The starting design is a 119-residue nanobody set against a mostly loop-built surface of a DUF4326 domain-containing protein from a Caulobacteraceae bacterium. Every structure and binding outcome here is computed, not measured.

Target sequence: MHDKTTVVHNKKTPYEIYIGRPSKWGNPFKVGIHGKRGECIELYRDWIHQPKQKELFDAAQKELKGKVLGCWCSPNPCHGDVLKEIVDSL

Starting nanobody: QVQLQESGGGLVQSGGSLRLSCAASRNISILVDVGWYRQAPGNQRELVASINNFDVTFYVDSVKGRFTISRDIAENTVYLQMNSLNPEDTAVYYCKGDYETPHERADYWGKGTQVTVSS

Predicted starting complex, target first:
């Protein structure tokens, strides 16, 4: 059984890696400034898949796979869901 | 605590330029977002431009192409370069810094600097 990457609220559940800002894992796109929540998540998805972000994308697969990720947003949808997709895909 | 101090406001003729500065009392890189807001008499305070720790910027439509937000980490300062000013830009301009860590979140506001654009 492969350990799955999970996203938890950093104040409610013990976690291994903080993925909020100002860490490199944070979402550059803020709800209320760059769009609604879903729009900011899709902006993040597009952004992290850009060639310019390859180093960060590769780091996510290497460093985050199978980890418990902490952020302020859980259980609301957030950029942590995108990171989870990247590291747990197939 | 972070203290923010705006400067660079003043009176300028329509078509003119001003550069606002927002100096932080601590390393500005700990602020996940810094924004310029403005408030004209009788109006609500509104976002004008912002820049975050990824250097991703935002501008409200009315200032795009005329205003540029930037930051200088070495000087602990965020700038707002305002070009092609018009009377509708007249307002008190405020700097807001957002602080966020795994343990706490806080917002800090400067006291504001007046920008007045004469016709």
């Amino acid at each position: 059984m492969h350990d799955k990457t999970t996203v938890v609220h950093n104040k409610k559940t013990p976690y291994e890696i903080y993925i909020g800002r100002p860490s490199k894992w944070g979402n550059p796109f803020k709800v209320g400034i760059h769009g609604k929540r879903g729009e900011c998540i899709e902006l993040y998805r597009d952004w992290i898949h850009q060639p310019k972000q390859k180093e960060l994308f590769d780091a996510a697969q290497k460093e985050l796979k199978g980890k418990v990720l902490g952020c302020w947003c859980s259980p609301n949808p957030c950029h942590g869901d995108v990171l989870k997709e990247i590291v747990d895909s197939l | 605590q972070v203290q923010l101090q705006e400067s660079g406001g003043g009176l300028v003729q329509s078509g003119g330029s001003l550069r606002l500065s927002c100096a932080a009392s601590r390393n500005i890189s700990i602020l996940v977002d810094v924004g310029w807001y403005r408030q004209a008499p009788g109006n609500q305070r509104e976002l004008v431009a912002s820049i975050n720790n990824f250097d991703v910027t935002f501008y409200v439509d009315s200032v795009k192409g005329r205003f540029t937000i930037s930051r200088d980490i070495a000087e602990n300062t965020v700038y707002l370069q305002m070009n092609s000013l018009n009377p509708e830009d007249t307002a008190v301009y405020y700097c807001k810094g957002d602080y966020e860590t795994p343990h706490e979140r806080a917002d800090y506001w400067g006291k504001g600097t007046q920008v007045t654009v004469s016709s």

Numbering runs sequentially along each chain, not by an antibody scheme, and residues are the nanobody's unless marked as the target's. In CDR1, Val32 and Asp33 meet target Arg21. In CDR2, Phe54 lies among target Arg21, Lys24, Gly26, Pro28 and Trp47, while Phe58 joins framework Leu47 against target Ile33. CDR3 reaches target Asn10, Tyr18, Lys30 and Trp72. This is the first working design.

Problem: If the working design acquires D98A, which way is binding predicted to move?

Solution: Probably nowhere. Asp98 in CDR3 forms a salt bridge with target Lys30, which alanine only grazes. That bridge seems to add little, perhaps because pairing charges means stripping water from them. Asp98 stays.

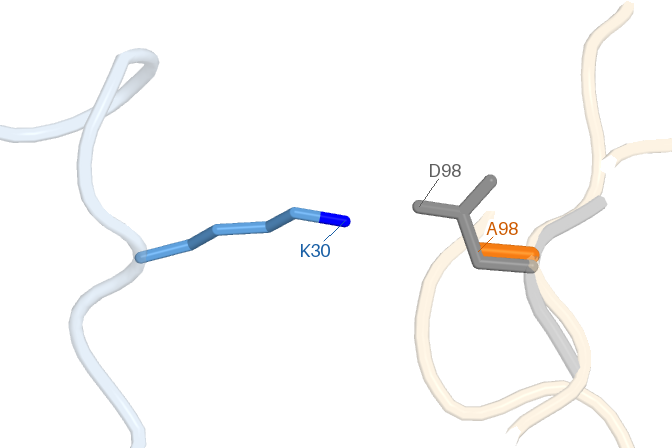
D98A beside target Lys30, with the old side chain gray, the new one orange and target residues blue. In every panel, a dashed line is a polar contact in that particular model; the text goes by what most predictions agree on, which may be fewer bonds.

Problem: Does P102V enhance predicted binding?

Solution: No, it reduces it, so Pro102 stays. Valine keeps this CDR3 position's backbone hydrogen bond to target Asn10 and packing on target Tyr18, and adds target Tyr15. However, Asn53 loses its hold on target Pro22, which may outweigh the local gain.

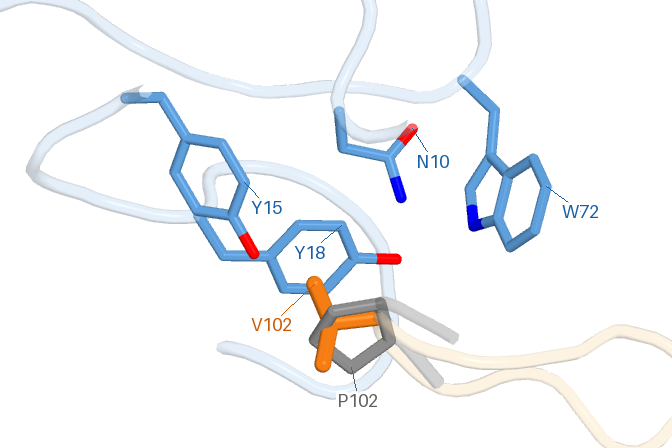
P102V with target Asn10, Tyr15, Tyr18 and Trp72.

Problem: Is the candidate with V32Y, S50R and H103I predicted to strengthen or weaken binding?

Solution: It is predicted to weaken it greatly, and is dropped. Val32 rested against target Arg21 and Pro22, while Ser50 and His103 only brushed the target. No reliable pose emerges, so contacts cannot show which substitution is responsible.

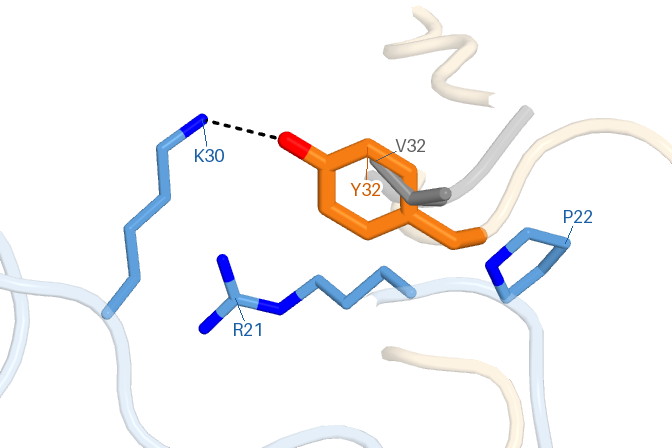
V32Y with target Arg21, Pro22 and Lys30.

Problem: Are V32T, T101N and A106P together a help, a hindrance or neither?

Solution: A large predicted hindrance, and none is kept. Besides Val32, this changes Thr101, whose backbone bonded to target Trp72, and Ala106, which had no stable contact. Proline might distort CDR3, but the candidate cannot be placed with confidence, leaving the cause open.

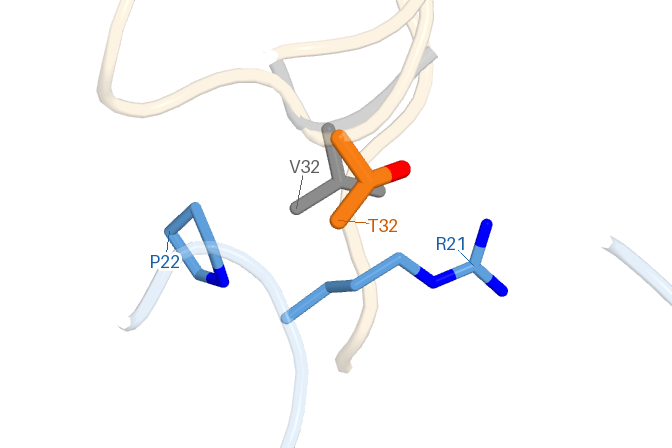
V32T with target Arg21 and Pro22.

Problem: Suppose the working design takes D33E. Where does modelled binding go?

Solution: Upward, most likely. Glutamate preserves the salt bridge from CDR1 to target Arg21 and, being one methylene longer, also leans on target Ile33. That added packing plausibly explains the gain. Glu33 enters the working design.

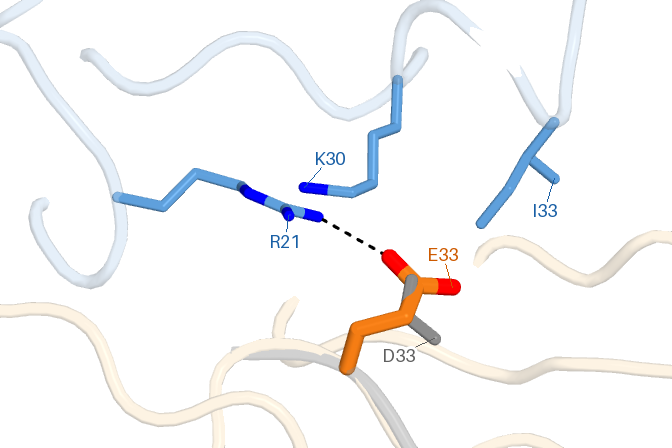
D33E with target Arg21, Lys30 and Ile33.

Problem: Does N53D improve computed binding?

Solution: No, it is essentially unaltered. Asn53 in CDR2 lies against target Pro22 and hydrogen-bonds to its backbone; aspartate instead forms a salt bridge with target Arg21. Val32 and Glu100 gain hydrogen bonds, while Phe54 leaves target Lys24. The changes appear to cancel, and Asn53 stays.

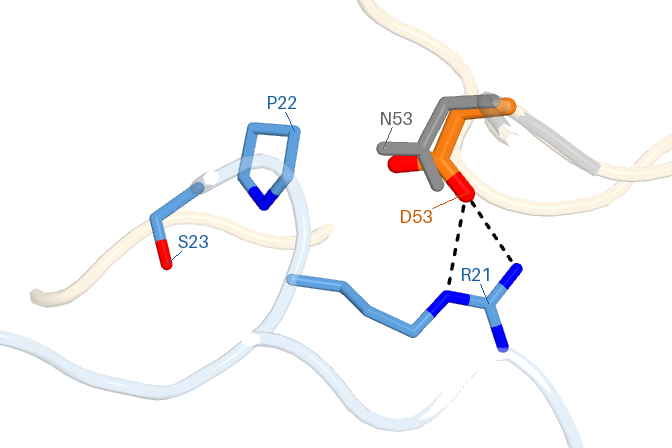
N53D with target Arg21, Pro22 and Ser23.

Problem: Are S50M, N52Q, F54I and F58Y expected to strengthen or weaken binding?

Solution: They are expected to weaken it sharply, and are discarded. Met50 and Tyr58 contact target Ile33, and Gln52 retains the bond to target Pro28's backbone. But Ile54 keeps only target Pro28 from the phenyl ring's broad patch, and Asn53 leaves target Pro22. New salt bridges elsewhere do not compensate. Losing the ring is a plausible cause, though not an isolated one.

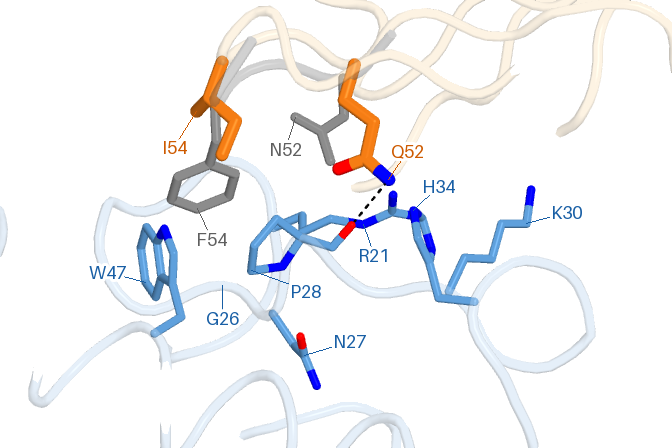
F54I and N52Q with target residues including Arg21, Pro28 and Trp47.

Problem: What is the verdict on V32E, N53I and F54L: help, hindrance or neither?

Solution: A severe predicted hindrance, so the working design stands. The original residues covered the region around target Arg21, Pro22 and Pro28. The substitutions put charge at a packing position and remove a hydrogen-bonding amide and an aromatic ring. Without a trustworthy pose, any could be responsible.

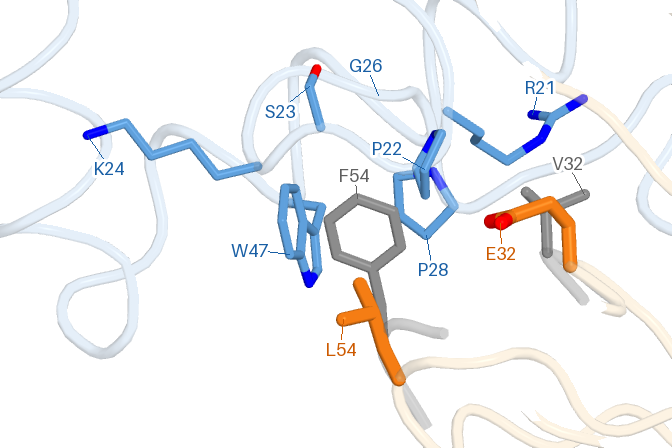
F54L and V32E with target residues including Arg21, Pro22, Pro28 and Trp47.

Problem: With T57R, F58H, E100D and T101Y, which direction does predicted binding take?

Solution: Downward, most likely, and the candidate is set aside. His58 gains a hydrogen bond to target Ile33's backbone, Asp100 exchanges packing on target Trp72 for a hydrogen bond, and Tyr101 reaches target Pro22. Meanwhile Asn53 stops packing there, and position 57 loses its faint touch on target His34. These mixed changes do not clearly explain the decline.

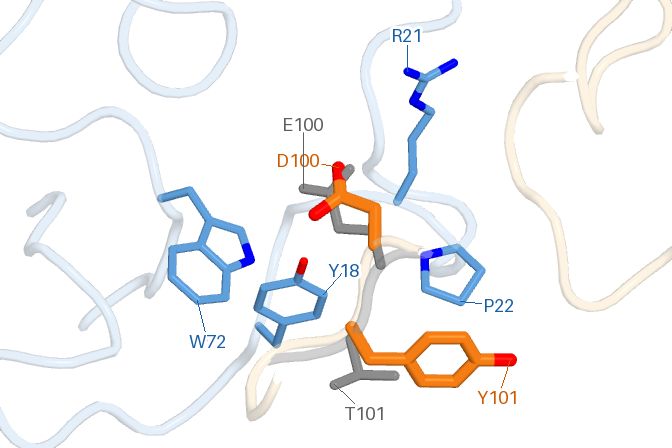
E100D and T101Y with target Tyr18, Arg21, Pro22 and Trp72.

Problem: Do N53D, P102E and H103Y enhance modelled binding?

Solution: Yes, and all three join the working design. Asp53 pairs with target Arg21. Glu102 keeps proline's contacts and adds a hydrogen bond to target Tyr15, whose hydroxyl suits a carboxylate. Tyr103 bonds through its backbone to target Lys11, which histidine only skimmed, and Glu100 and Thr101 gain bonds to target Tyr18. Since N53D alone was neutral, the CDR3 pair probably matters, by itself or together with Asp53.

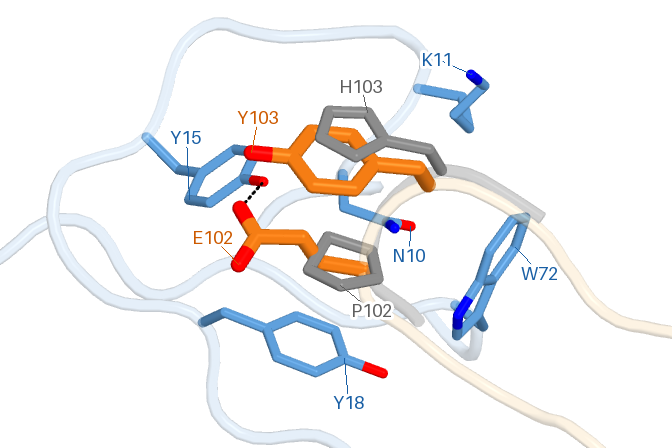
P102E and H103Y with target Asn10, Lys11, Tyr15, Tyr18 and Trp72.

Problem: Is binding predicted to be stronger or weaker with E33D, F54L, F58I and T101H?

Solution: Much weaker by prediction, so none is adopted. Asp33 and Ile58 preserve their predecessors' contacts. Leu54, however, holds target Pro28 while losing target Arg21, Gly26 and Trp47, and positions 100 and 101 lose their bonds to target Tyr18. Either loss could contribute; branched leucine seems a poor replacement for a flat ring.

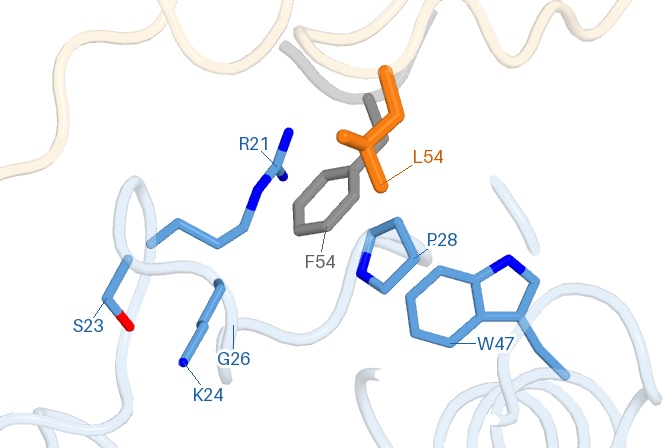
F54L with target residues including Arg21, Gly26, Pro28 and Trp47.

Problem: Do S50G, D53S, Y103V and R105F help, hinder or do neither?

Solution: They hinder predicted binding greatly and are rejected. The candidate removes the charge that paired Asp53 with target Arg21 and the arginine lying against target Trp72, an aromatic partner well suited to a cation. Its placement is too uncertain to apportion blame.

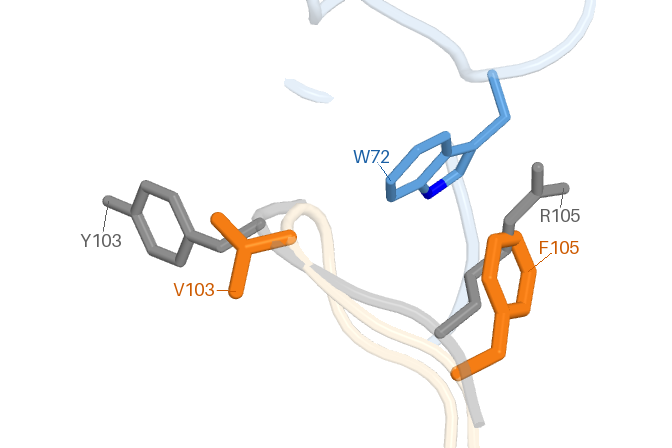
Y103V and R105F with target Trp72.

Problem: If E33Y, F54Y, T101L and E102L are introduced, how does computed binding move?

Solution: Steeply downward, most likely, leaving the working design unchanged. The carboxylates that engaged target Arg21 and Tyr15 disappear, and ring 54 must accommodate a hydroxyl. No dependable pose results, so these remain only possible causes.

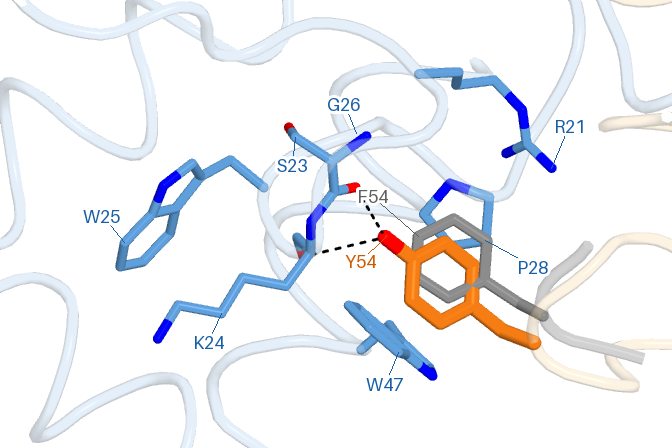
F54Y with target residues including Arg21, Pro28 and Trp47.

Problem: Does the candidate with F54M, D98S, E100I and E102P enhance predicted binding?

Solution: No, it reduces it heavily and is dropped. Flexible Met54 retains only target Pro28. Ser98 trades the salt bridge to target Lys30 for a hydrogen bond, probably a minor matter given D98A. CDR3 also loses its hydrogen bonds to target Tyr15 and Tyr18, so both loops may share the damage.

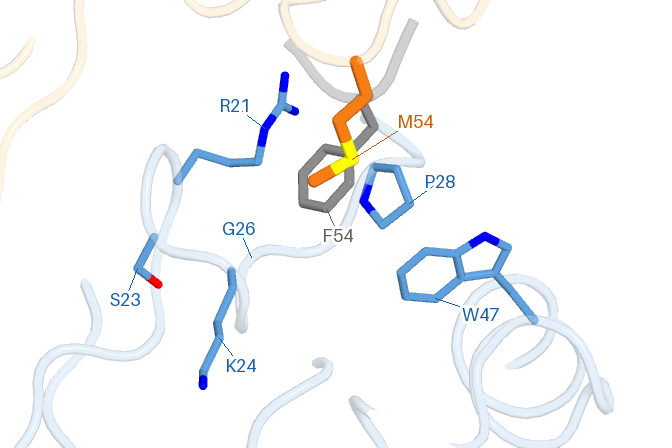
F54M with target residues including Arg21, Gly26, Pro28 and Trp47.

Problem: Is Y103G predicted to strengthen or weaken binding?

Solution: It is predicted to weaken it, so Tyr103 stays. The backbone bond to target Lys11 survives, but Glu100 loses its bond to target Tyr18. Glycine may loosen CDR3, suggesting that a side chain can matter even where the contact runs through the backbone.

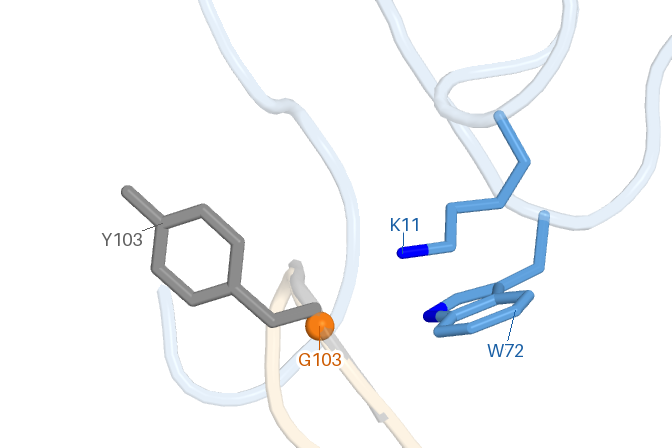
Y103G with target Lys11 and Trp72.

Problem: Are S29I, V32T, E33D and V56I a help, a hindrance or neither?

Solution: A predicted help, and all are kept. Ile56 in CDR2 settles against target Pro28 and Phe29, which the smaller valine only grazed in the working design. Thr32 holds target Arg21 but releases target Pro22, Asp33 keeps glutamate's contacts, and Ile29 makes no lasting contact. Glu100 and Glu102 gain packing, while Phe54 leaves target Gly26. Better hydrophobic filling at 56 is plausible, but no candidate isolates it.

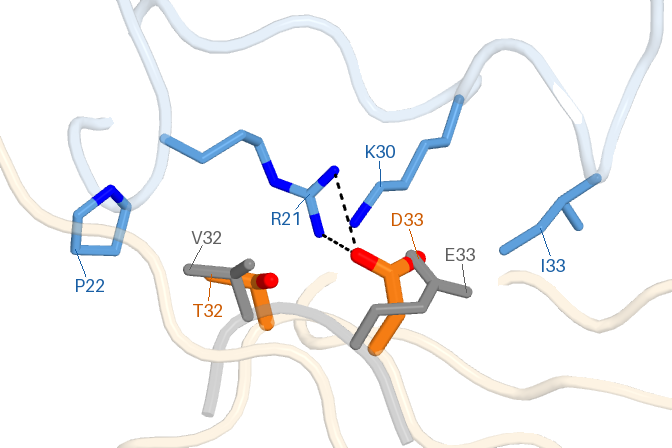
E33D and V32T with target Arg21, Pro22, Lys30 and Ile33.

This candidate is the best overall, with a confidently modelled interface and far better predicted binding than the start.

Final nanobody: QVQLQESGGGLVQSGGSLRLSCAASRNIIILTDVGWYRQAPGNQRELVASINDFDITFYVDSVKGRFTISRDIAENTVYLQMNSLNPEDTAVYYCKGDYETEYERADYWGKGTQVTVSS

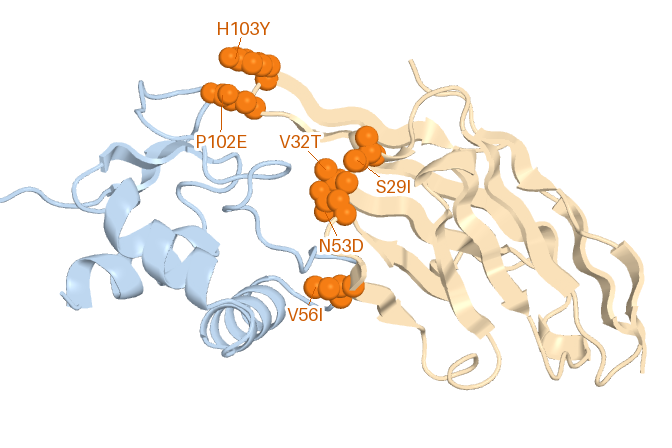
The final complex, with the target pale blue, the nanobody pale orange and side chains that differ from the start as orange spheres.

Against this target, the predictions favor phenylalanine at 54, spanning target Arg21, Pro28 and Trp47. Every candidate replacing it fares far worse, though always with other substitutions present. They favor acids at 33 and 53 around target Arg21, although Asp53 alone is neutral, and a compact valine or threonine at 32. Hydrophobic side chains at 56 and 58 cover target Pro28, Phe29 and Ile33.

In CDR3, they favor Glu100, Thr101, Glu102 and Tyr103 hydrogen-bonding along target Asn10, Lys11, Tyr15, Tyr18 and Trp72, with Arg105 against that tryptophan. The salt bridge from Asp98 appears dispensable. They argue against valine at 102 and glycine at 103 and, less directly, against aliphatic replacements at 54 or combinations that strip the acids facing target Arg21.